The target is a protein adenylyltransferase, an enzyme that transfers AMP onto proteins. Its site spans two helical segments and the strand and loop residues beside them.

Target sequence: MMKFNEIKQMLAEHKQELKDKFRVKEIGVFGSYIRGKETEKSDVDMLVEFYGPPGWEFIDLEDYLSNLIGVKVDLVMKTALKPRIGKHILREVQYI

Starting design, a 90-residue minibinder: SEREKEVQEMVVTMLKDGEPEVKEVGDKDVLKAFKKLKKNEHADFKTLAKLFKELIKALKKNAKKDPAQKKRAERLVRFFSKMVDPLKAQ

This is the structural model for those sequences.
């Protein structure tokens, strides 16, 4: 089972491709993997911001990251965060 | 606000990007739901969320009844479903 530090390193190694191919401005990890409470069935929660409004690259990026990490990635845009719950996510998220 | 502007721009972008695939599905109910959403792409976010859900529902129905278009319709469901949470979060 992959741990957060391994995920962080993989994301860092591919950071330029995320920017160039998927227009990723910022990406981070939150949820169970940050807290060290992940199970073998846990999705990896990632928070993303794009340089502009995404289209198909949102779906393509989610699939790319899932294949890269080998675990299902649940990709969330900042604009999907509800005001109250989103504050907790923004406090814990670790960006690469 | 800047967040509302970003969500509005995403609506326009997703409808533009998704339109060729929607036309390939060709289902009358899907096309009707898509055209209604496109006509109202600048409506308030509650209205937009409702219209996206109607389009998603039509796509799910098409995926069940049309094996030739199932994969395309399911991909479009994933695609348009990404708009529901941003629209509801505002």
């Amino acid at each position: 089972m992959m741990k957060f530090n391994e995920i962080k390193q993989m994301l860092a190694e591919h950071k330029q491709e995320l920017k160039d191919k998927f227009r990723v401005k910022e990406i981070g990890v939150f949820g169970s993997y940050i807290r060290g409470k992940e199970t073998e069935k846990s999705d990896v929660d990632m928070l993303v911001e794009f340089y502009g409004p995404p289209g198909w690259e949102f779906i393509d990026l989610e699939d790319y990251l899932s294949n890269l990490i080998g675990v299902k990635v649940d990709l969330v845009m900042k604009t999907a965060l509800k005001p109250r719950i989103g504050k907790h996510i923004l406090r814990e998220v670790q960006y690469i | 606000s800047e967040r509302e502007k970003e969500v509005q721009e995403m609506v326009v972008t997703m409808l533009k990007d998704g339109e060729p695939e929607v036309k390939e599905v060709g289902d009358k109910d899907v096309l009707k739901a898509f055209k209604k959403l496109k006509k109202n792409e600048h409506a308030d976010f509650k209205t937009l969320a409702k219209l996206f859900k109607e389009l998603i529902k039509a796509l799910k129905k098409n995926a069940k009844k049309d094996p030739a278009q199932k994969k395309r319709a399911e991909r479009l469901v994933r695609f348009f479903s990404k708009m529901v949470d941003p629209l509801k979060a505002q």

On the target, the P53–G55 loop leads into a helix bearing hydrophobic W56, F58 and I59 and acidic D60, E62 and D63. Nearby lies the stretch from M77 to P83. The binder meets this surface with helices 1 and 4. All structures here are computed rather than measured, as is every verdict on whether binding strengthens, weakens or holds. Substitutions are always in the binder, and each mutant is built on and compared with the running best, initially the starting design.

The first mutant combines E6D, D17F and D85R. Binder E6 sits near target E49, D17 hydrogen-bonds to the backbone of target W56, and D85 touches target A80. The combination is expected to hurt. F17 rests on target G55 and W56 but cannot make the side-chain hydrogen bond, and R85 has no lasting contact. Either loss may matter.

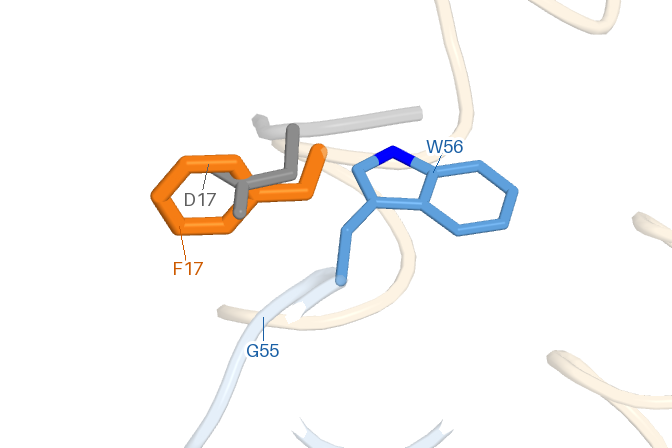
D17F beside target G55 and W56, with the old side chain gray, the new one orange and the target's residues blue. Dashes in these pictures mark polar contacts in a single prediction; the description keeps to bonds found in a majority of the models.

R3M, E6D and D17R all alter helix 1, where R3 and D17 bond to the target backbone at K78 and W56. By the model, this mutant is far less likely to bind. R17 gains a salt bridge with target E57, which apparently cannot compensate for the loss of those hydrogen bonds.

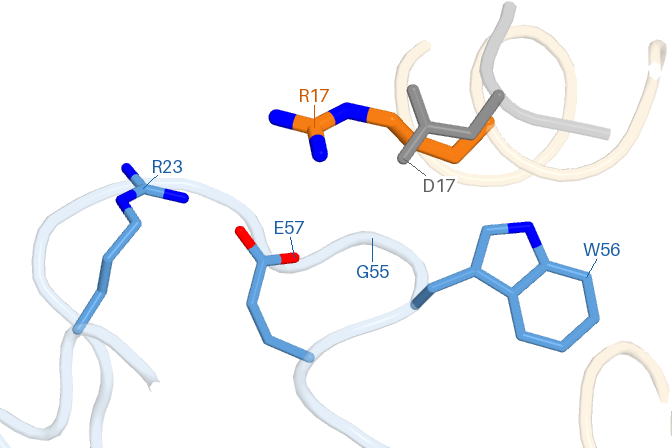
D17R with target G55, W56 and E57.

R3N and D17S revisit those positions, joined by L76I, at a contact with target W56, and Q90S, at a bond to the backbone of target T79. Predicted binding falls. S17 preserves a bond to the target backbone, but the shorter N3 and S90 lose theirs, perhaps for lack of reach.

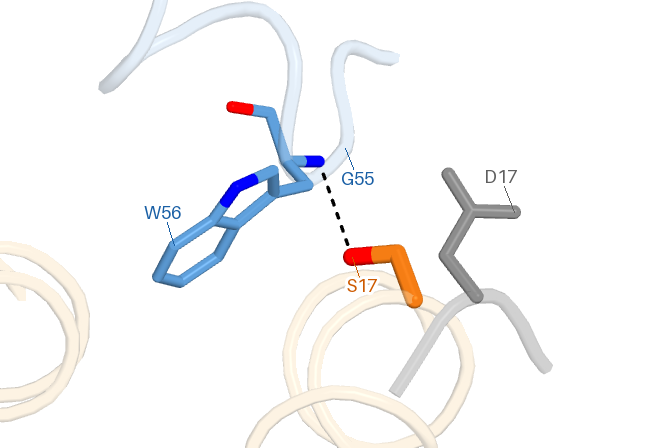
D17S with target G55 and W56.

Next come E6R, R78Q, F79Y and P86L. In helix 4, R78 pairs with target E62 and D63, F79 covers target G55, W56 and I59, and P86 meets target T79 and A80. The set is expected to hurt greatly. Y79 keeps the old ring's contacts, so the likelier costs are Q78, which forfeits the salt bridges, and L86, which only grazes the target.

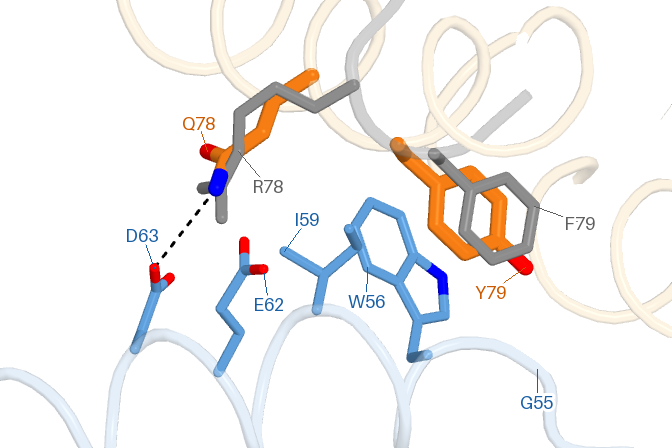
F79Y and R78Q with target W56, I59, E62 and D63.

Another mutant carries F34Y, away from the interface in helix 2, with F79L over target W56 and I59, and D85P and P86I beside target A80. It is more likely to bind, by the model, and becomes the running best. L79 still covers target W56 and I59, while I86 reaches target M77 as well as T79 and A80. That added hydrophobic contact is a plausible cause, although no substitution is tested alone.

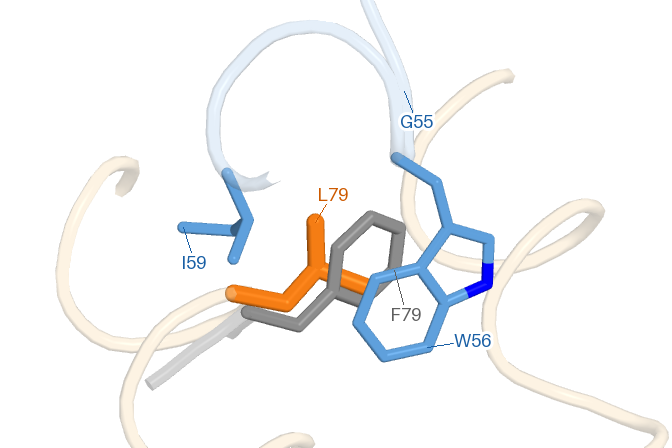
F79L with target G55, W56 and I59.

On this background, D17E and L76I alter contacts with target W56, R78M replaces the partner of target E62 and D63, and A89M enlarges a residue against target A80 and K82. Predicted binding drops sharply, and the binder cannot be placed reliably. Losing the arginine's charge may contribute, but there are no contacts to confirm it.

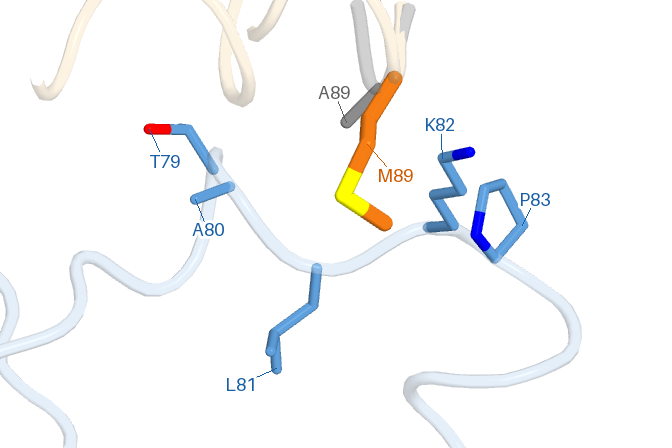
A89M overlaid on the earlier design's pose, with target T79 through P83.

E9M, M10Y, G18S and L79I follow. E9 touches target P53, M10 lies on target P53, P54 and M77, G18 brushes target W56, and L79 rests against it. Together they are expected to hurt considerably. The new residues retain those contacts, but binder D17 loses its bond to the backbone of target W56, possibly because added bulk shifts helix 1.

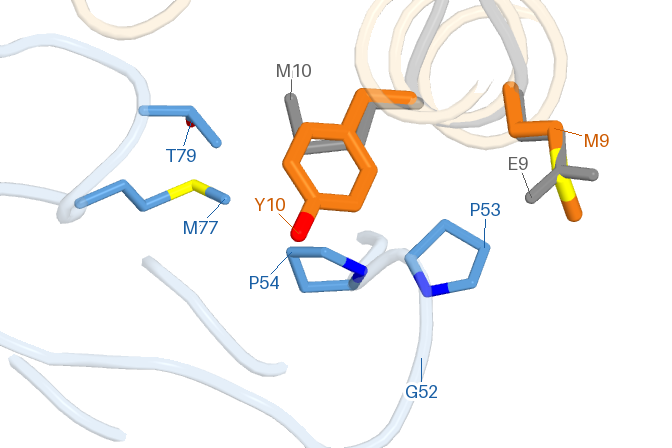
M10Y and E9M with target P53, P54, M77 and T79.

L76M and L79F change the leucines on target W56, while I86K changes the isoleucine on target M77, T79 and A80. The model finds binding far less likely and settles on no dependable pose. A charge may be unwelcome on that largely nonpolar patch, though this is conjecture.

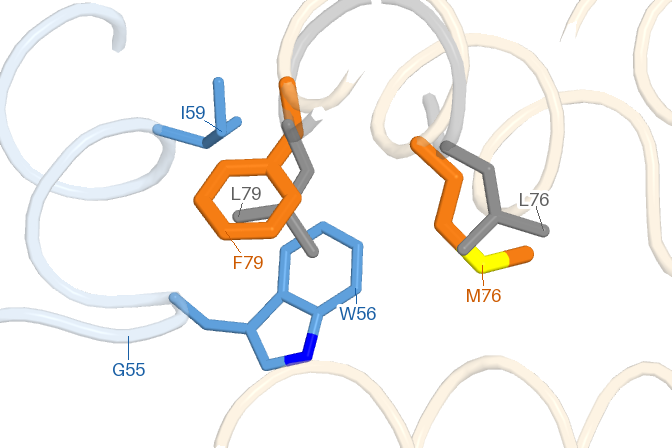
L79F and L76M with target G55, W56 and I59.

In M10A, D17E, R75K and K88R, the first pair alters contacts along target P53–W56. R75 lies on target W56 and pairs with D60 there, and K88 skims target K82. This mutant is expected to hurt badly. Without a trustworthy pose, the contacts cannot say why.

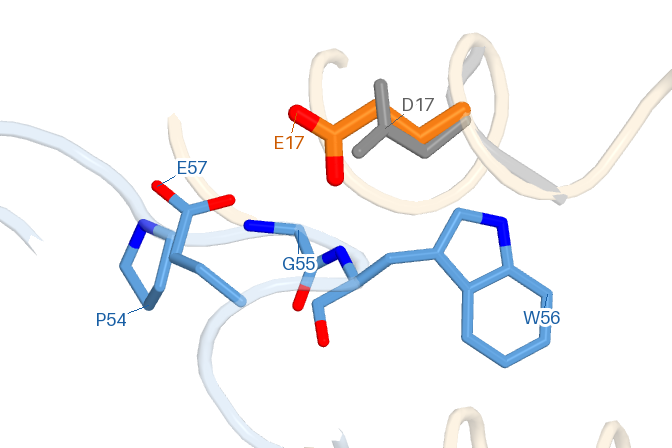
D17E overlaid on the earlier design's pose, with target P54 through E57.

K5R and L37A, both outside the interface, accompany L76Q at target W56 and I86E at target M77, T79 and A80. Modelled binding is much poorer, and the binder sits differently. Q76 leaves the target and E86 only brushes target A80, suggesting that polar side chains serve these positions badly. L37A could also disturb the fold.

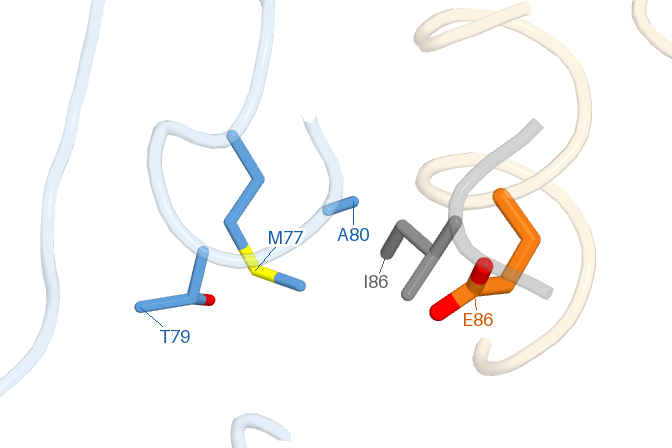
I86E with target M77, T79 and A80.

R3P, E21Q and A89E replace, respectively, a backbone-binding partner of target T79, a neighbor of target W56, and the alanine on target A80 and K82. The mutant is much less likely to bind, by the model. E89 forms a salt bridge with target K82, but P3 loses contact and I86 slips off target M77 and T79. The new charge pair seems a poor trade for that packing.

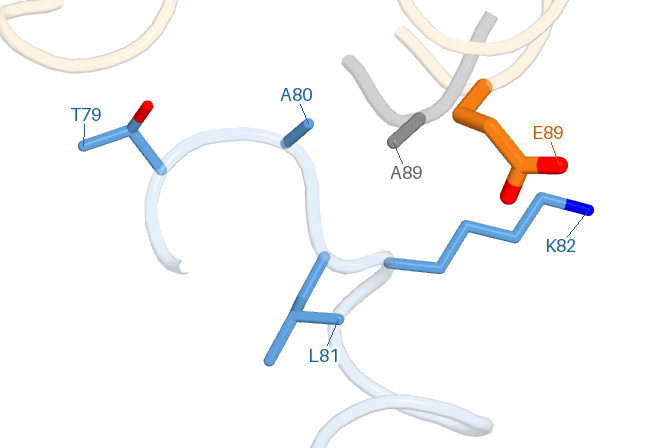
A89E with target T79 through K82.

R78K, K82E and A89S run along helix 4. Binder R78 and K82 both lie on target I59 and pair with target E62, while A89 touches target A80. The substitutions are expected to hurt severely, and no reliable pose emerges. Repulsion between the new E82 and target E62 is a reasonable guess.

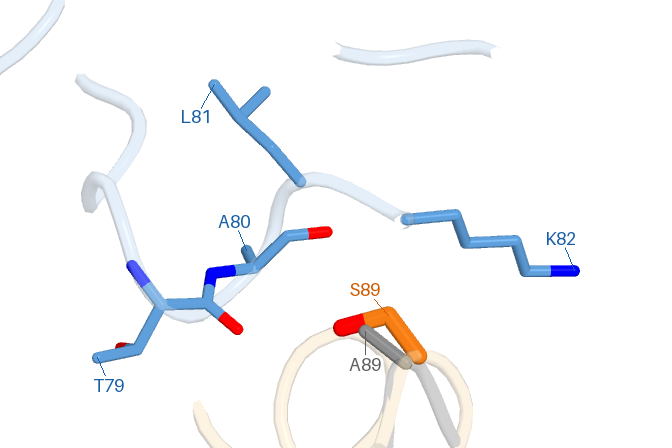
A89S overlaid on the earlier design's pose, with target T79 through K82.

M10Q and G18V, facing target P53–W56, are tried with P85D, which borders target A80, and I86L, at the contact with target M77, T79 and A80. Binding becomes less likely in the model. Q10 keeps the methionine's contacts and V18 settles on target W56, but D85 has no stable partner and L86 misses target M77. Side-chain shape may therefore matter at position 86.

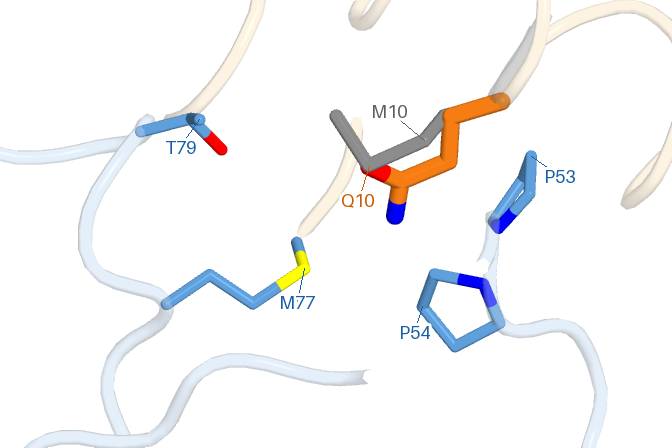
M10Q with target P53, P54, M77 and T79.

M10Q and G18V return, now with L76M at the leucine touching target W56. Predicted binding is about unchanged, and the running best stays. Both V18 and M76 lie against target W56. The comparison suggests that P85D, I86L or both caused the previous decline.

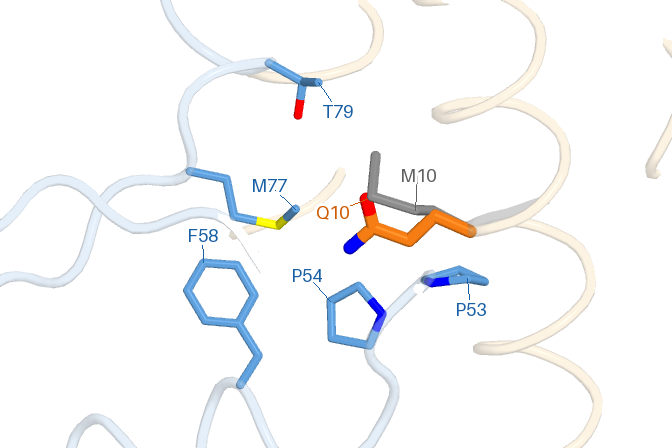
M10Q with target P53, P54, F58 and M77.

E9R changes a contact with target P53, while R75Q and R78N replace the arginines paired with target D60, E62 and D63. This is expected to hurt a great deal. The binder adopts another pose, with R9 and Q75 disengaged and N78 bonded to the backbone of target W56. The salt bridges probably helped to position helix 4.

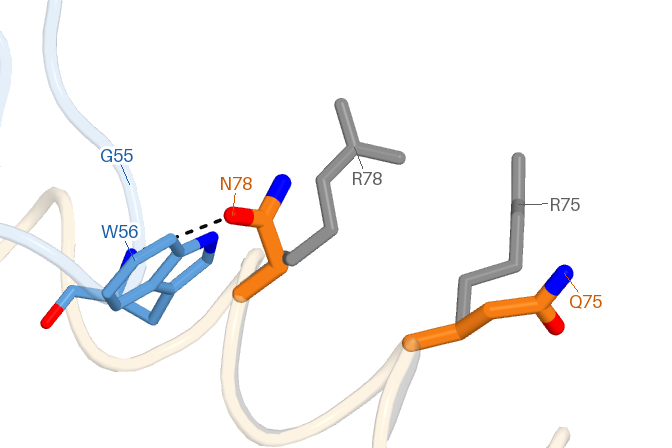
R78N and R75Q with target G55 and W56, the old binder overlaid on the new pose.

M10Q is also combined with T13V and E21D, where M10 and T13 touch target P53 and E21 touches target W56. The trio is expected to help and is carried forward. Q10 now hydrogen-bonds to the backbone of target P54, V13 offers a nonpolar surface to target P53, and D21 adds a hydrogen bond to target W56. Since Q10 lacked its bond in earlier mutants, the gain may depend on the combination.

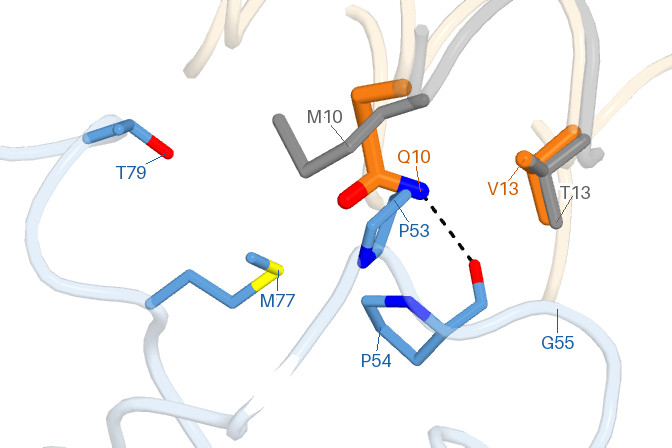
M10Q and T13V with target P53, P54, G55 and M77.

This mutant is the overall best, carrying M10Q, T13V, E21D, F34Y, F79L, D85P and P86I. The model places it confidently and finds it far more likely to bind than the starting design.

Final sequence: SEREKEVQEQVVVMLKDGEPDVKEVGDKDVLKAYKKLKKNEHADFKTLAKLFKELIKALKKNAKKDPAQKKRAERLVRLFSKMVPILKAQ

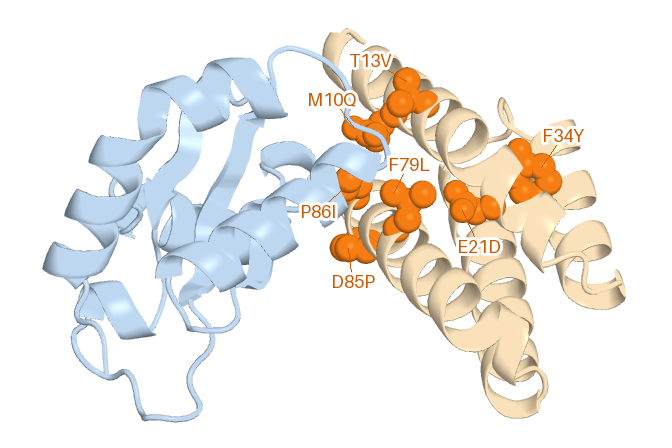
The whole final complex, with the target pale blue, the binder pale orange and side chains that differ from the start as orange spheres.

The predictions favor a binder that surrounds target W56, with aspartates at 17 and 21 for hydrogen bonds and leucines at 76 and 79 for packing. They favor positive side chains at binder positions 75, 78 and 82, opposite target D60, E62 and D63. Binder Q10 and V13 suit the target's proline loop, I86 and a small A89 suit the surface from target M77 to K82, and R3 and Q90 secure the backbone of target T79.

Because the substitutions came in groups, each warning is an inference. The predictions argue against replacing binder D17 or R3, removing or reversing the positive charges facing the acidic helix, and putting polar or charged residues at 76 or 86. They also discourage gaining a salt bridge at the cost of existing hydrogen bonds or hydrophobic packing.